The target was the sulfate transporter/antisigma-factor antagonist STAS from Planctomycetaceae.

Target sequence: MIQTSYETEVEADTIVVGFREISRFYCDGLGQELQAELEREEFARCKHILVDCEQLHYANSQFVEVLLRLSRLCEEKEGRFALCCLQDFLQQVFQVTRLESRWPVYASRDAALTELNGS

Starting nanobody, numbered sequentially along the chain: QVQLVESGGGSVQAGGSLRLSCAASGVISSILLMGWFRQAPGKQREFVAAINSVRGSTYYADSVKGRFTITRDNAKNTMYLQMDSLKPEDTAVYYCNALVVLPGGRLYDYWGQGTQVTVSS

The two are predicted to dock like this:
């Protein structure tokens, strides 16, 4: 059984990754596991990744490492990487680490998908 | 550098209560967030509760909502986890965690040694 640490879905050319029950950020290999999942044939046509943080109320340094890994996967496909729906503590984390200047952050999933898929 | 020391673990009957403490020392001003995680034998470490060190906002895993309460005493740099209505499935080693921001804006996690909580049916 794939543990329910994340969900993936396809919206046009974008893979949407949603995290829930965020404990897996403290487990080795999540970034590698997620990258392998996103390299499967069913995602081969998608070059953008959107991380939907609506259900993500806590994160750690390993979460940032996962984001870096996904960002590099997008770069390899000449696609774009973005996040949306940051909650309270993630907003603070992004501000103090200046990650808001590294990756686009959208207020809503719809706003993000319009930008990623409509350009 | 930050050091975290947990206390308050022990054994209790189902329906009982325990209160965990986590005292933080070292470069306290760098702490963004403190939290509790737990790990039962044969399972992965899982999130329990967290408190934002600056804003005071609290967050709970669904499995503990309504039963556990996280609080912080800023004067003592100590975080508490009040665990009420304990169930056998709450049995685990509980770890204190602090997410800190290092110079240059990098994040780092510090962990306590863990404290055992055992809930008997």
């Amino acid at each position: 059984m794939i543990q329910t640490s994340y969900e993936t879905e396809v919206e046009a050319d974008t893979i949407v990754v949603g995290f829930r029950e965020i404990s897996r950020f403290y487990c080795d290999g999540l970034g590698q596991e997620l990258q392998a999942e996103l390299e499967r044939e069913e995602f081969a046509r998608c070059k953008h990744i959107l991380v939907d943080c609506e259900q993500l109320h806590y994160a750690n340094s390993q979460f940032v490492e996962v984001l870096l890994r996904l960002s590099r996967l997008c770069e390899e496909k000449e696609g774009r990487f973005a996040l949306c729906c940051l909650q309270d503590f993630l907003q603070q984390v992004f501000q103090v680490t200046r990650l808001e200047s590294r990756w686009p952050v959208y207020a809503s999933r719809d706003a993000a998908l319009t930008e990623l898929n409509g350009s | 550098q930050v050091q975290l020391v947990e206390s308050g673990g022990g054994s209790v009957q189902a329906g009982g209560s325990l209160r965990l403490s986590c005292a933080a020392s070292g470069v306290i001003s760098s702490i963004l967030l403190m939290g509790w995680f737990r790990q039962a034998p044969g399972k992965q470490r899982e999130f329990v509760a967290a408190i934002n060190s600056v804003r005071g906002s609290t967050y709970y895993a669904d499995s503990v909502k309504g039963r556990f309460t996280i609080t912080r005493d800023n004067a003592k740099n100590t975080m508490y986890l009040q665990m009420d209505s304990l169930k056998p499935e709450d049995t685990a080693v509980y770890y204190c965690n602090a997410l800190v921001v290092l110079p240059g804006g990098r994040l780092y996690d510090y962990w306590g040694q863990g404290t055992q909580v055992t809930v008997s049916s």

Every structure and binding outcome here was computed, and nothing was measured.

The first variant combined L33->Y in CDR1, Y59->K in CDR2 and D109->P in CDR3, and the model suggested that this left affinity far lower than before. In the starting binder, L33 lay against the target's Y58 and F89, Y59 touched its H57, and D109 hydrogen-bonded to its S61. The variant could not be docked with confidence, and no single substitution could be blamed.

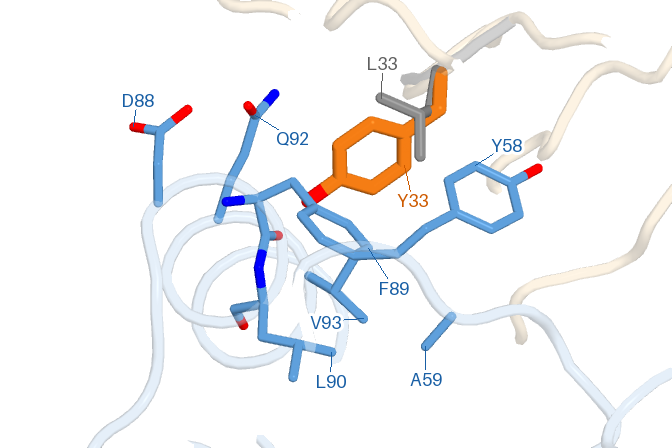
L33->Y, laid onto the earlier design's pose near target Y58, F89 and V93, with the old side chain gray, the new one orange and target residues blue. Only one of the repeated predictions is pictured each time, with dashes for its possible hydrogen bonds; the text goes by what most predictions agree on, which may be fewer bonds.

With S57->Y in CDR2, predicted affinity sank below the running best, still the starting design. Neither serine nor tyrosine kept a steady contact with the target. Elsewhere, the binder's framework Q44 lost touch with target C27, but nothing at position 57 itself explained the decline.

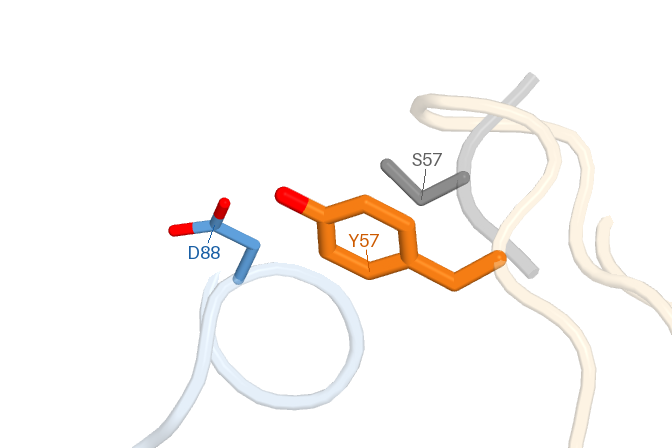
S57->Y, shown with target D88.

Next came R55->H in CDR2, and the predicted outcome for binding was a decline. The arginine had formed a salt bridge with target D88. Histidine, shorter and mostly uncharged, hydrogen-bonded to target Q92 instead, while the binder's L99 gained contact with F89. These new interactions apparently did not make up for the exchange.

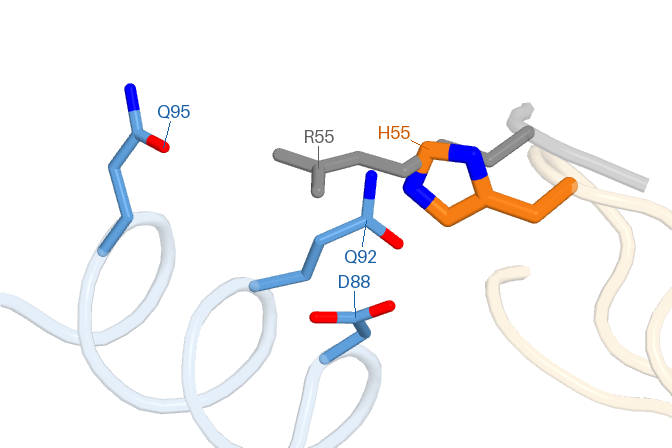
R55->H, shown with target D88, Q92 and Q95.

The model suggested that L107->Y in CDR3 left affinity far lower than before. Leucine had nestled against S61, V64 and T97 on the target's helices, and with tyrosine no reliable pose emerged. A plausible reading is that this spot suited a compact aliphatic side chain and accommodated a long, rigid ring poorly.

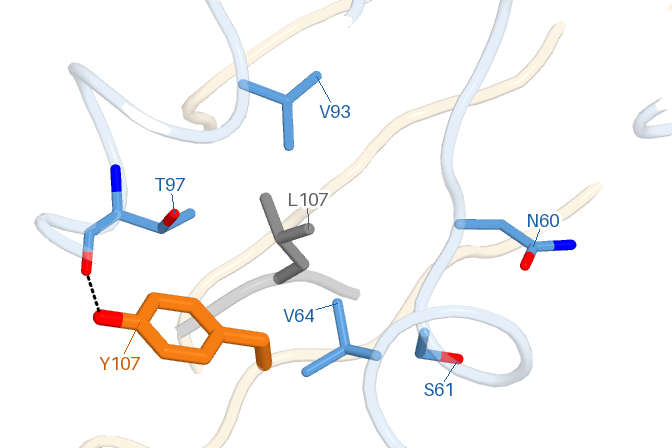
L107->Y, shown with target S61, V64, V93 and T97.

The L32->F variant, altered in CDR1, was predicted to bind more weakly than the running best. Leucine had touched target V96, whereas phenylalanine lay against F89, Q92 and V93. Reaching more residues did not help, perhaps because the ring gave up the fit against V96 and crowded the helical surface.

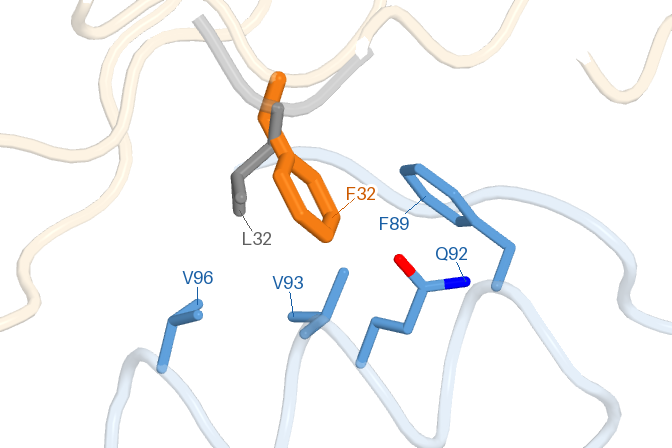
L32->F, shown with target F89, Q92, V93 and V96.

D109->N was then tried in CDR3, and the computed outcome was a steep decline in binding. Aspartate had hydrogen-bonded to both the backbone and the side chain of target S61, and the asparagine variant had no dependable pose. Asparagine is about the same size but neutral, with a donor replacing one acceptor oxygen, so the carboxylate probably mattered. That would also fit the earlier variant containing D109->P.

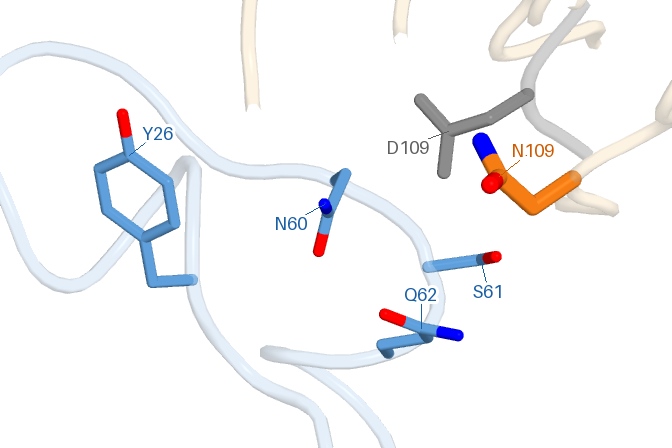
D109->N, shown with target Y26, N60, S61 and Q62.

According to the model, L32->W left affinity lower than before. Where leucine had met target V96, the still larger tryptophan left the binder's placement uncertain. Together with the phenylalanine result, this suggested that position 32 had little room for an aromatic ring.

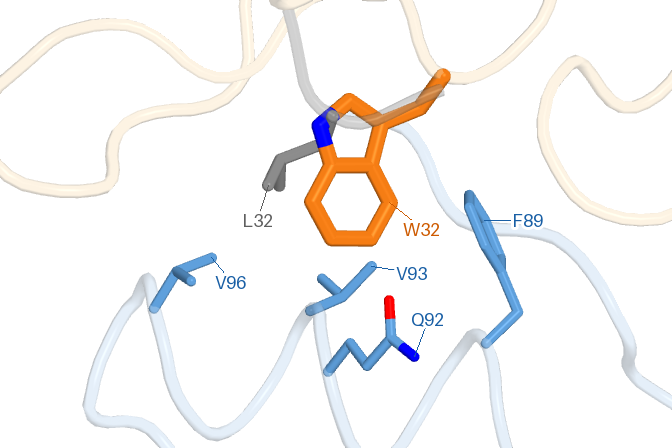
L32->W, shown with target F89, Q92, V93 and V96.

With S57->M, computed affinity stayed level with the running best. Methionine, like serine, found no lasting partner on the target. The binder's L32 picked up target F89, while its N52 lost a hydrogen bond to Q92. Position 57 thus tolerated a flexible chain better than tyrosine, though neither helped.

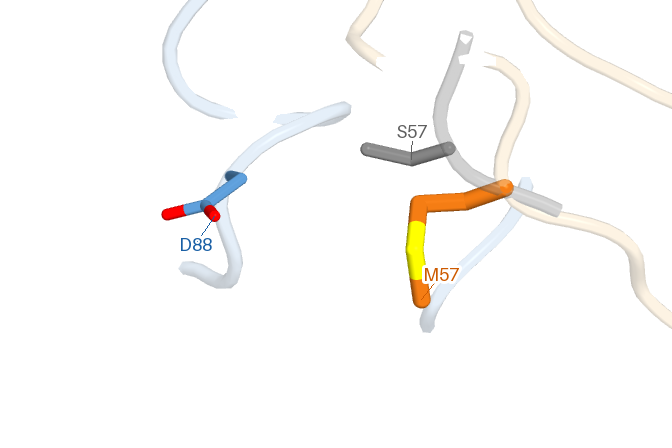
S57->M, shown with target D88.

Another CDR2 substitution was V54->R, and the predicted outcome was an improvement in binding. Valine had rested against target Q92, which arginine only grazed, so the contacts did not explain the gain. A charged side chain may simply have suited this polar edge better. The variant became the running best, and R54 was carried forward.

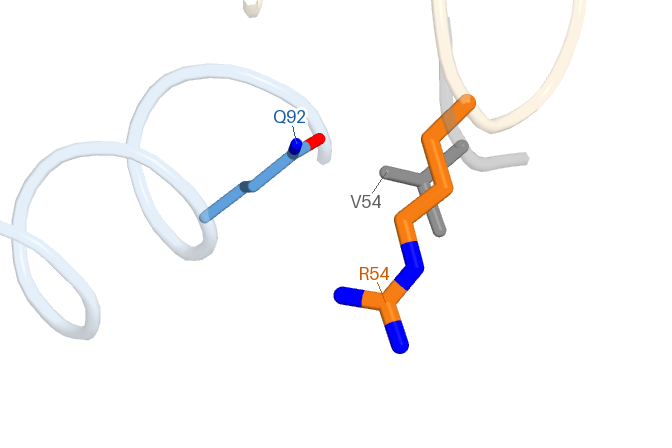
V54->R, shown with target Q92.

The model suggested that R106->I in CDR3 left affinity about where it was. Neither side chain engaged the target steadily, which probably explains why trading a positive charge for a branched hydrocarbon mattered so little. The running best kept its arginine.

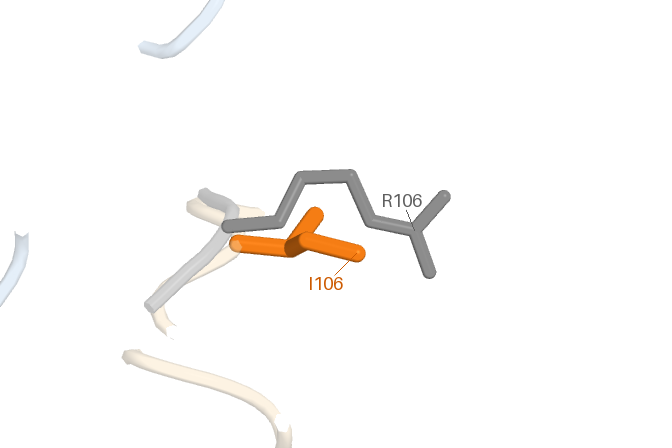
R106->I, with no target residue close enough to be drawn.

The R55->D variant's affinity was expected to stay level with the running best. The salt bridge to target D88 disappeared, and aspartate made no stable contact in its place. The bridge therefore looked dispensable, at least with R54 present, and its loss may not have been the whole reason for the earlier histidine result. The substitution was not kept.

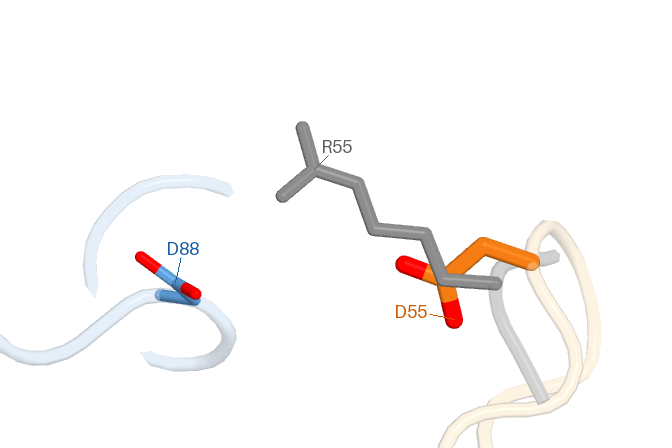
R55->D, shown with target D88.

L33->F was made in CDR1, and the modelled outcome was a decline in binding. Leucine had touched both Y58 and F89 of the target, but phenylalanine kept only F89. The binder also lost the R55 salt bridge to D88 and the Y59 contact with H57. Extra bulk at position 33 may have nudged neighboring CDR2 away from the target.

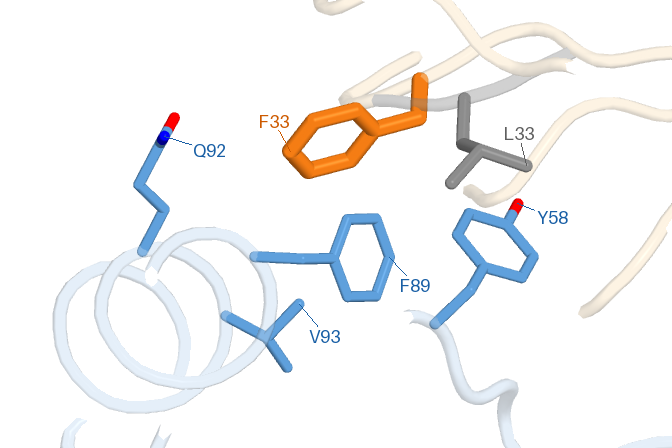
L33->F, shown with target Y58, F89, Q92 and V93.

By the model's estimate, G105->Y in CDR3 left affinity essentially unchanged. Glycine had just brushed target V96 and T97, whereas tyrosine lay against T97 and R98 and hydrogen-bonded to R98. Those additions brought no net benefit, possibly because the loop paid for losing glycine's backbone freedom. G105 stayed.

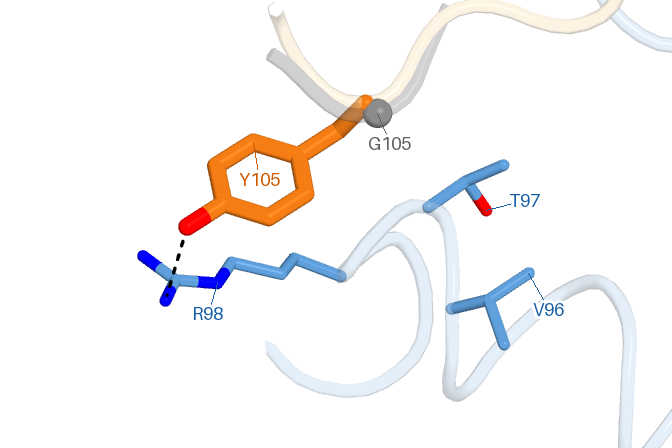
G105->Y, shown with target V96, T97 and R98.

With L33->A, predicted affinity rose above the running best. Alanine reached the same target residues as leucine, Y58 and F89, using only a methyl group. The likely lesson was that these rings needed space: a small side chain let them settle against the binder, whereas phenylalanine got in the way. A33 joined R54 in the running best.

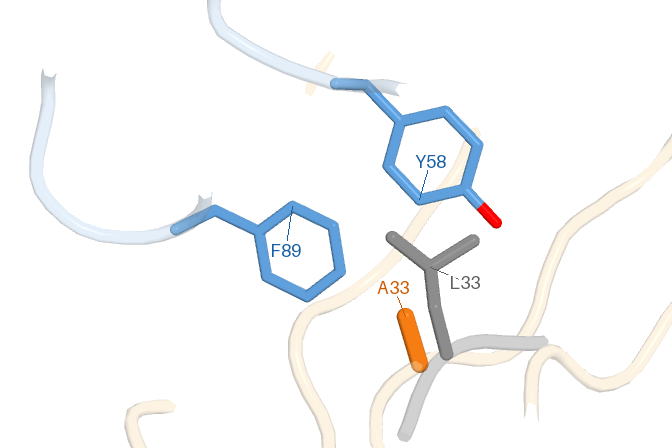
L33->A, shown with target Y58 and F89.

R55->E in CDR2 was then combined with L99->V and V101->M in CDR3, and the predicted outcome was a decline. Glutamate replaced the salt bridge with a negative charge close to target D88. At position 99, valine kept target F89 but exchanged N60 for Y58, and at 101, methionine added T97 to the existing V96 contact. Target Y58 also gained contact with the binder's F37 and a hydrogen bond from N97, while losing Y59.

Charge repulsion was a reasonable suspect, since the tolerated, shorter aspartate had not stayed near D88. Still, none of these substitutions was tested alone, so the cause remained open.

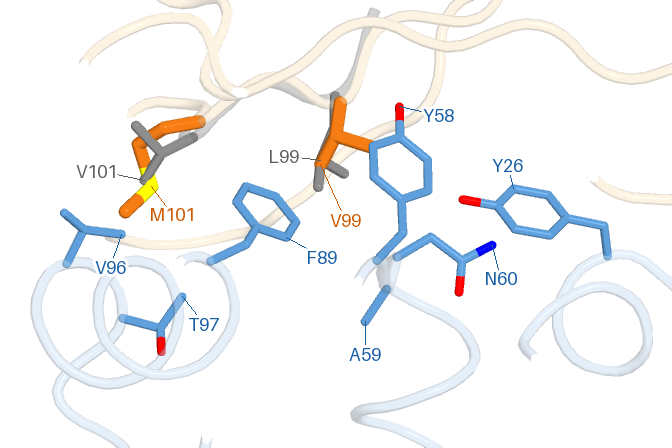
L99->V and V101->M, shown with target Y58, N60, F89, V96 and T97.

The model suggested that N52->Y and R55->M in CDR2, together with R106->I in CDR3, left affinity higher than before. N52 had hydrogen-bonded to target Q92. Tyrosine instead bonded to the backbone of H57 and lay against Y58 and F89, pairing a polar tip with a ring suited to that aromatic patch. M55 gave up the D88 salt bridge, and neither it nor I106 held a steady contact. Target Y58 again traded the binder's Y59 for F37 and a hydrogen bond with N97.

Y52 was the most plausible contributor, because R106->I alone had been neutral and the shift around Y58 had also occurred in the preceding, less successful variant. It was never isolated, however. All three substitutions passed into the running best.

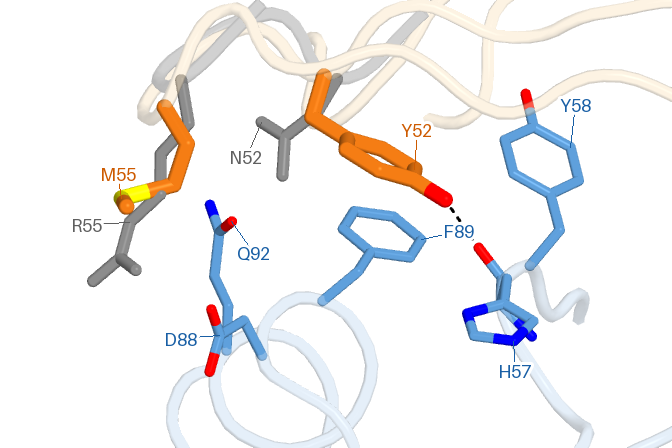
N52->Y and R55->M, shown with target H57, Y58, D88, F89 and Q92.

When L107->Y was tried on this updated binder, modelled affinity sank far below the running best. Leucine had fitted among target N60, S61, V93 and T97. Tyrosine kept N60 and S61, reached V64 and hydrogen-bonded to the backbone of A59, but lost V93 and T97. Elsewhere, the binder's L32 gained V93, and D109 gained contact with N60 and a hydrogen bond to S61. Tyrosine had now fared badly on both backgrounds, suggesting that extra polar bonds could not replace leucine's snug fit.

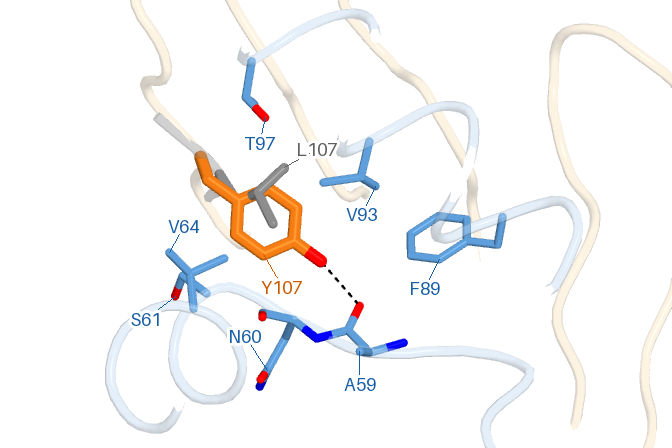
L107->Y, shown with target A59, N60, S61, V64, V93 and T97.

The best design overall carried L33->A, N52->Y, V54->R, R55->M and R106->I. It was predicted to bind far better than the starting nanobody, with a confidently modelled interface.

Final sequence: QVQLVESGGGSVQAGGSLRLSCAASGVISSILAMGWFRQAPGKQREFVAAIYSRMGSTYYADSVKGRFTITRDNAKNTMYLQMDSLKPEDTAVYYCNALVVLPGGILYDYWGQGTQVTVSS

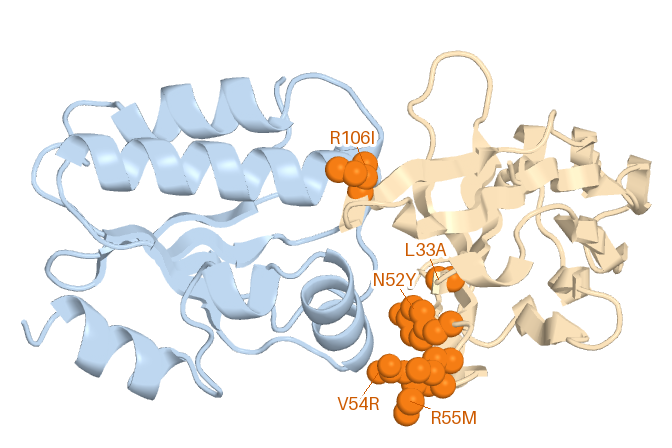
The final complex, with the target pale blue, the binder pale orange and side chains that differ from the start as orange spheres.

For this target, the predictions favored a binder built around its aromatic residues Y58 and F89. That meant a small side chain at binder position 33, with F37, F47, A50 and Y52 surrounding Y58, N97 hydrogen-bonding to it, and Y52 and L99 meeting F89. The tyrosine at 52 also bonded to the H57 backbone, although its benefit was seen only in combination. The framework supplied further contacts, with F37 and W111 against target Y26, F47 at I22 and S23, and Q44 at C27.

Along the helical surface bearing target V93, V96 and T97, the predictions favored medium-sized aliphatic side chains, especially leucine at binder positions 32 and 107, alongside V101. Aspartate at 109 was preferred to asparagine in the starting design, even though its bonds to S61 were not a steady feature of the final one. Arginine was preferred to valine at 54, near target Q92, for reasons the contacts left unclear. The salt bridge to D88 appeared optional, and substitutions tried alone at 57, 105 and 106 offered no gain.

What the predictions disfavored most consistently was aromatic bulk at binder positions 32, 33 and 107. Tyrosine at 57 and histidine at 55 also fared poorly, and glutamate close to D88 remained suspect. Added contacts alone were a poor guide, and matching each side chain to the available space seemed to count for more.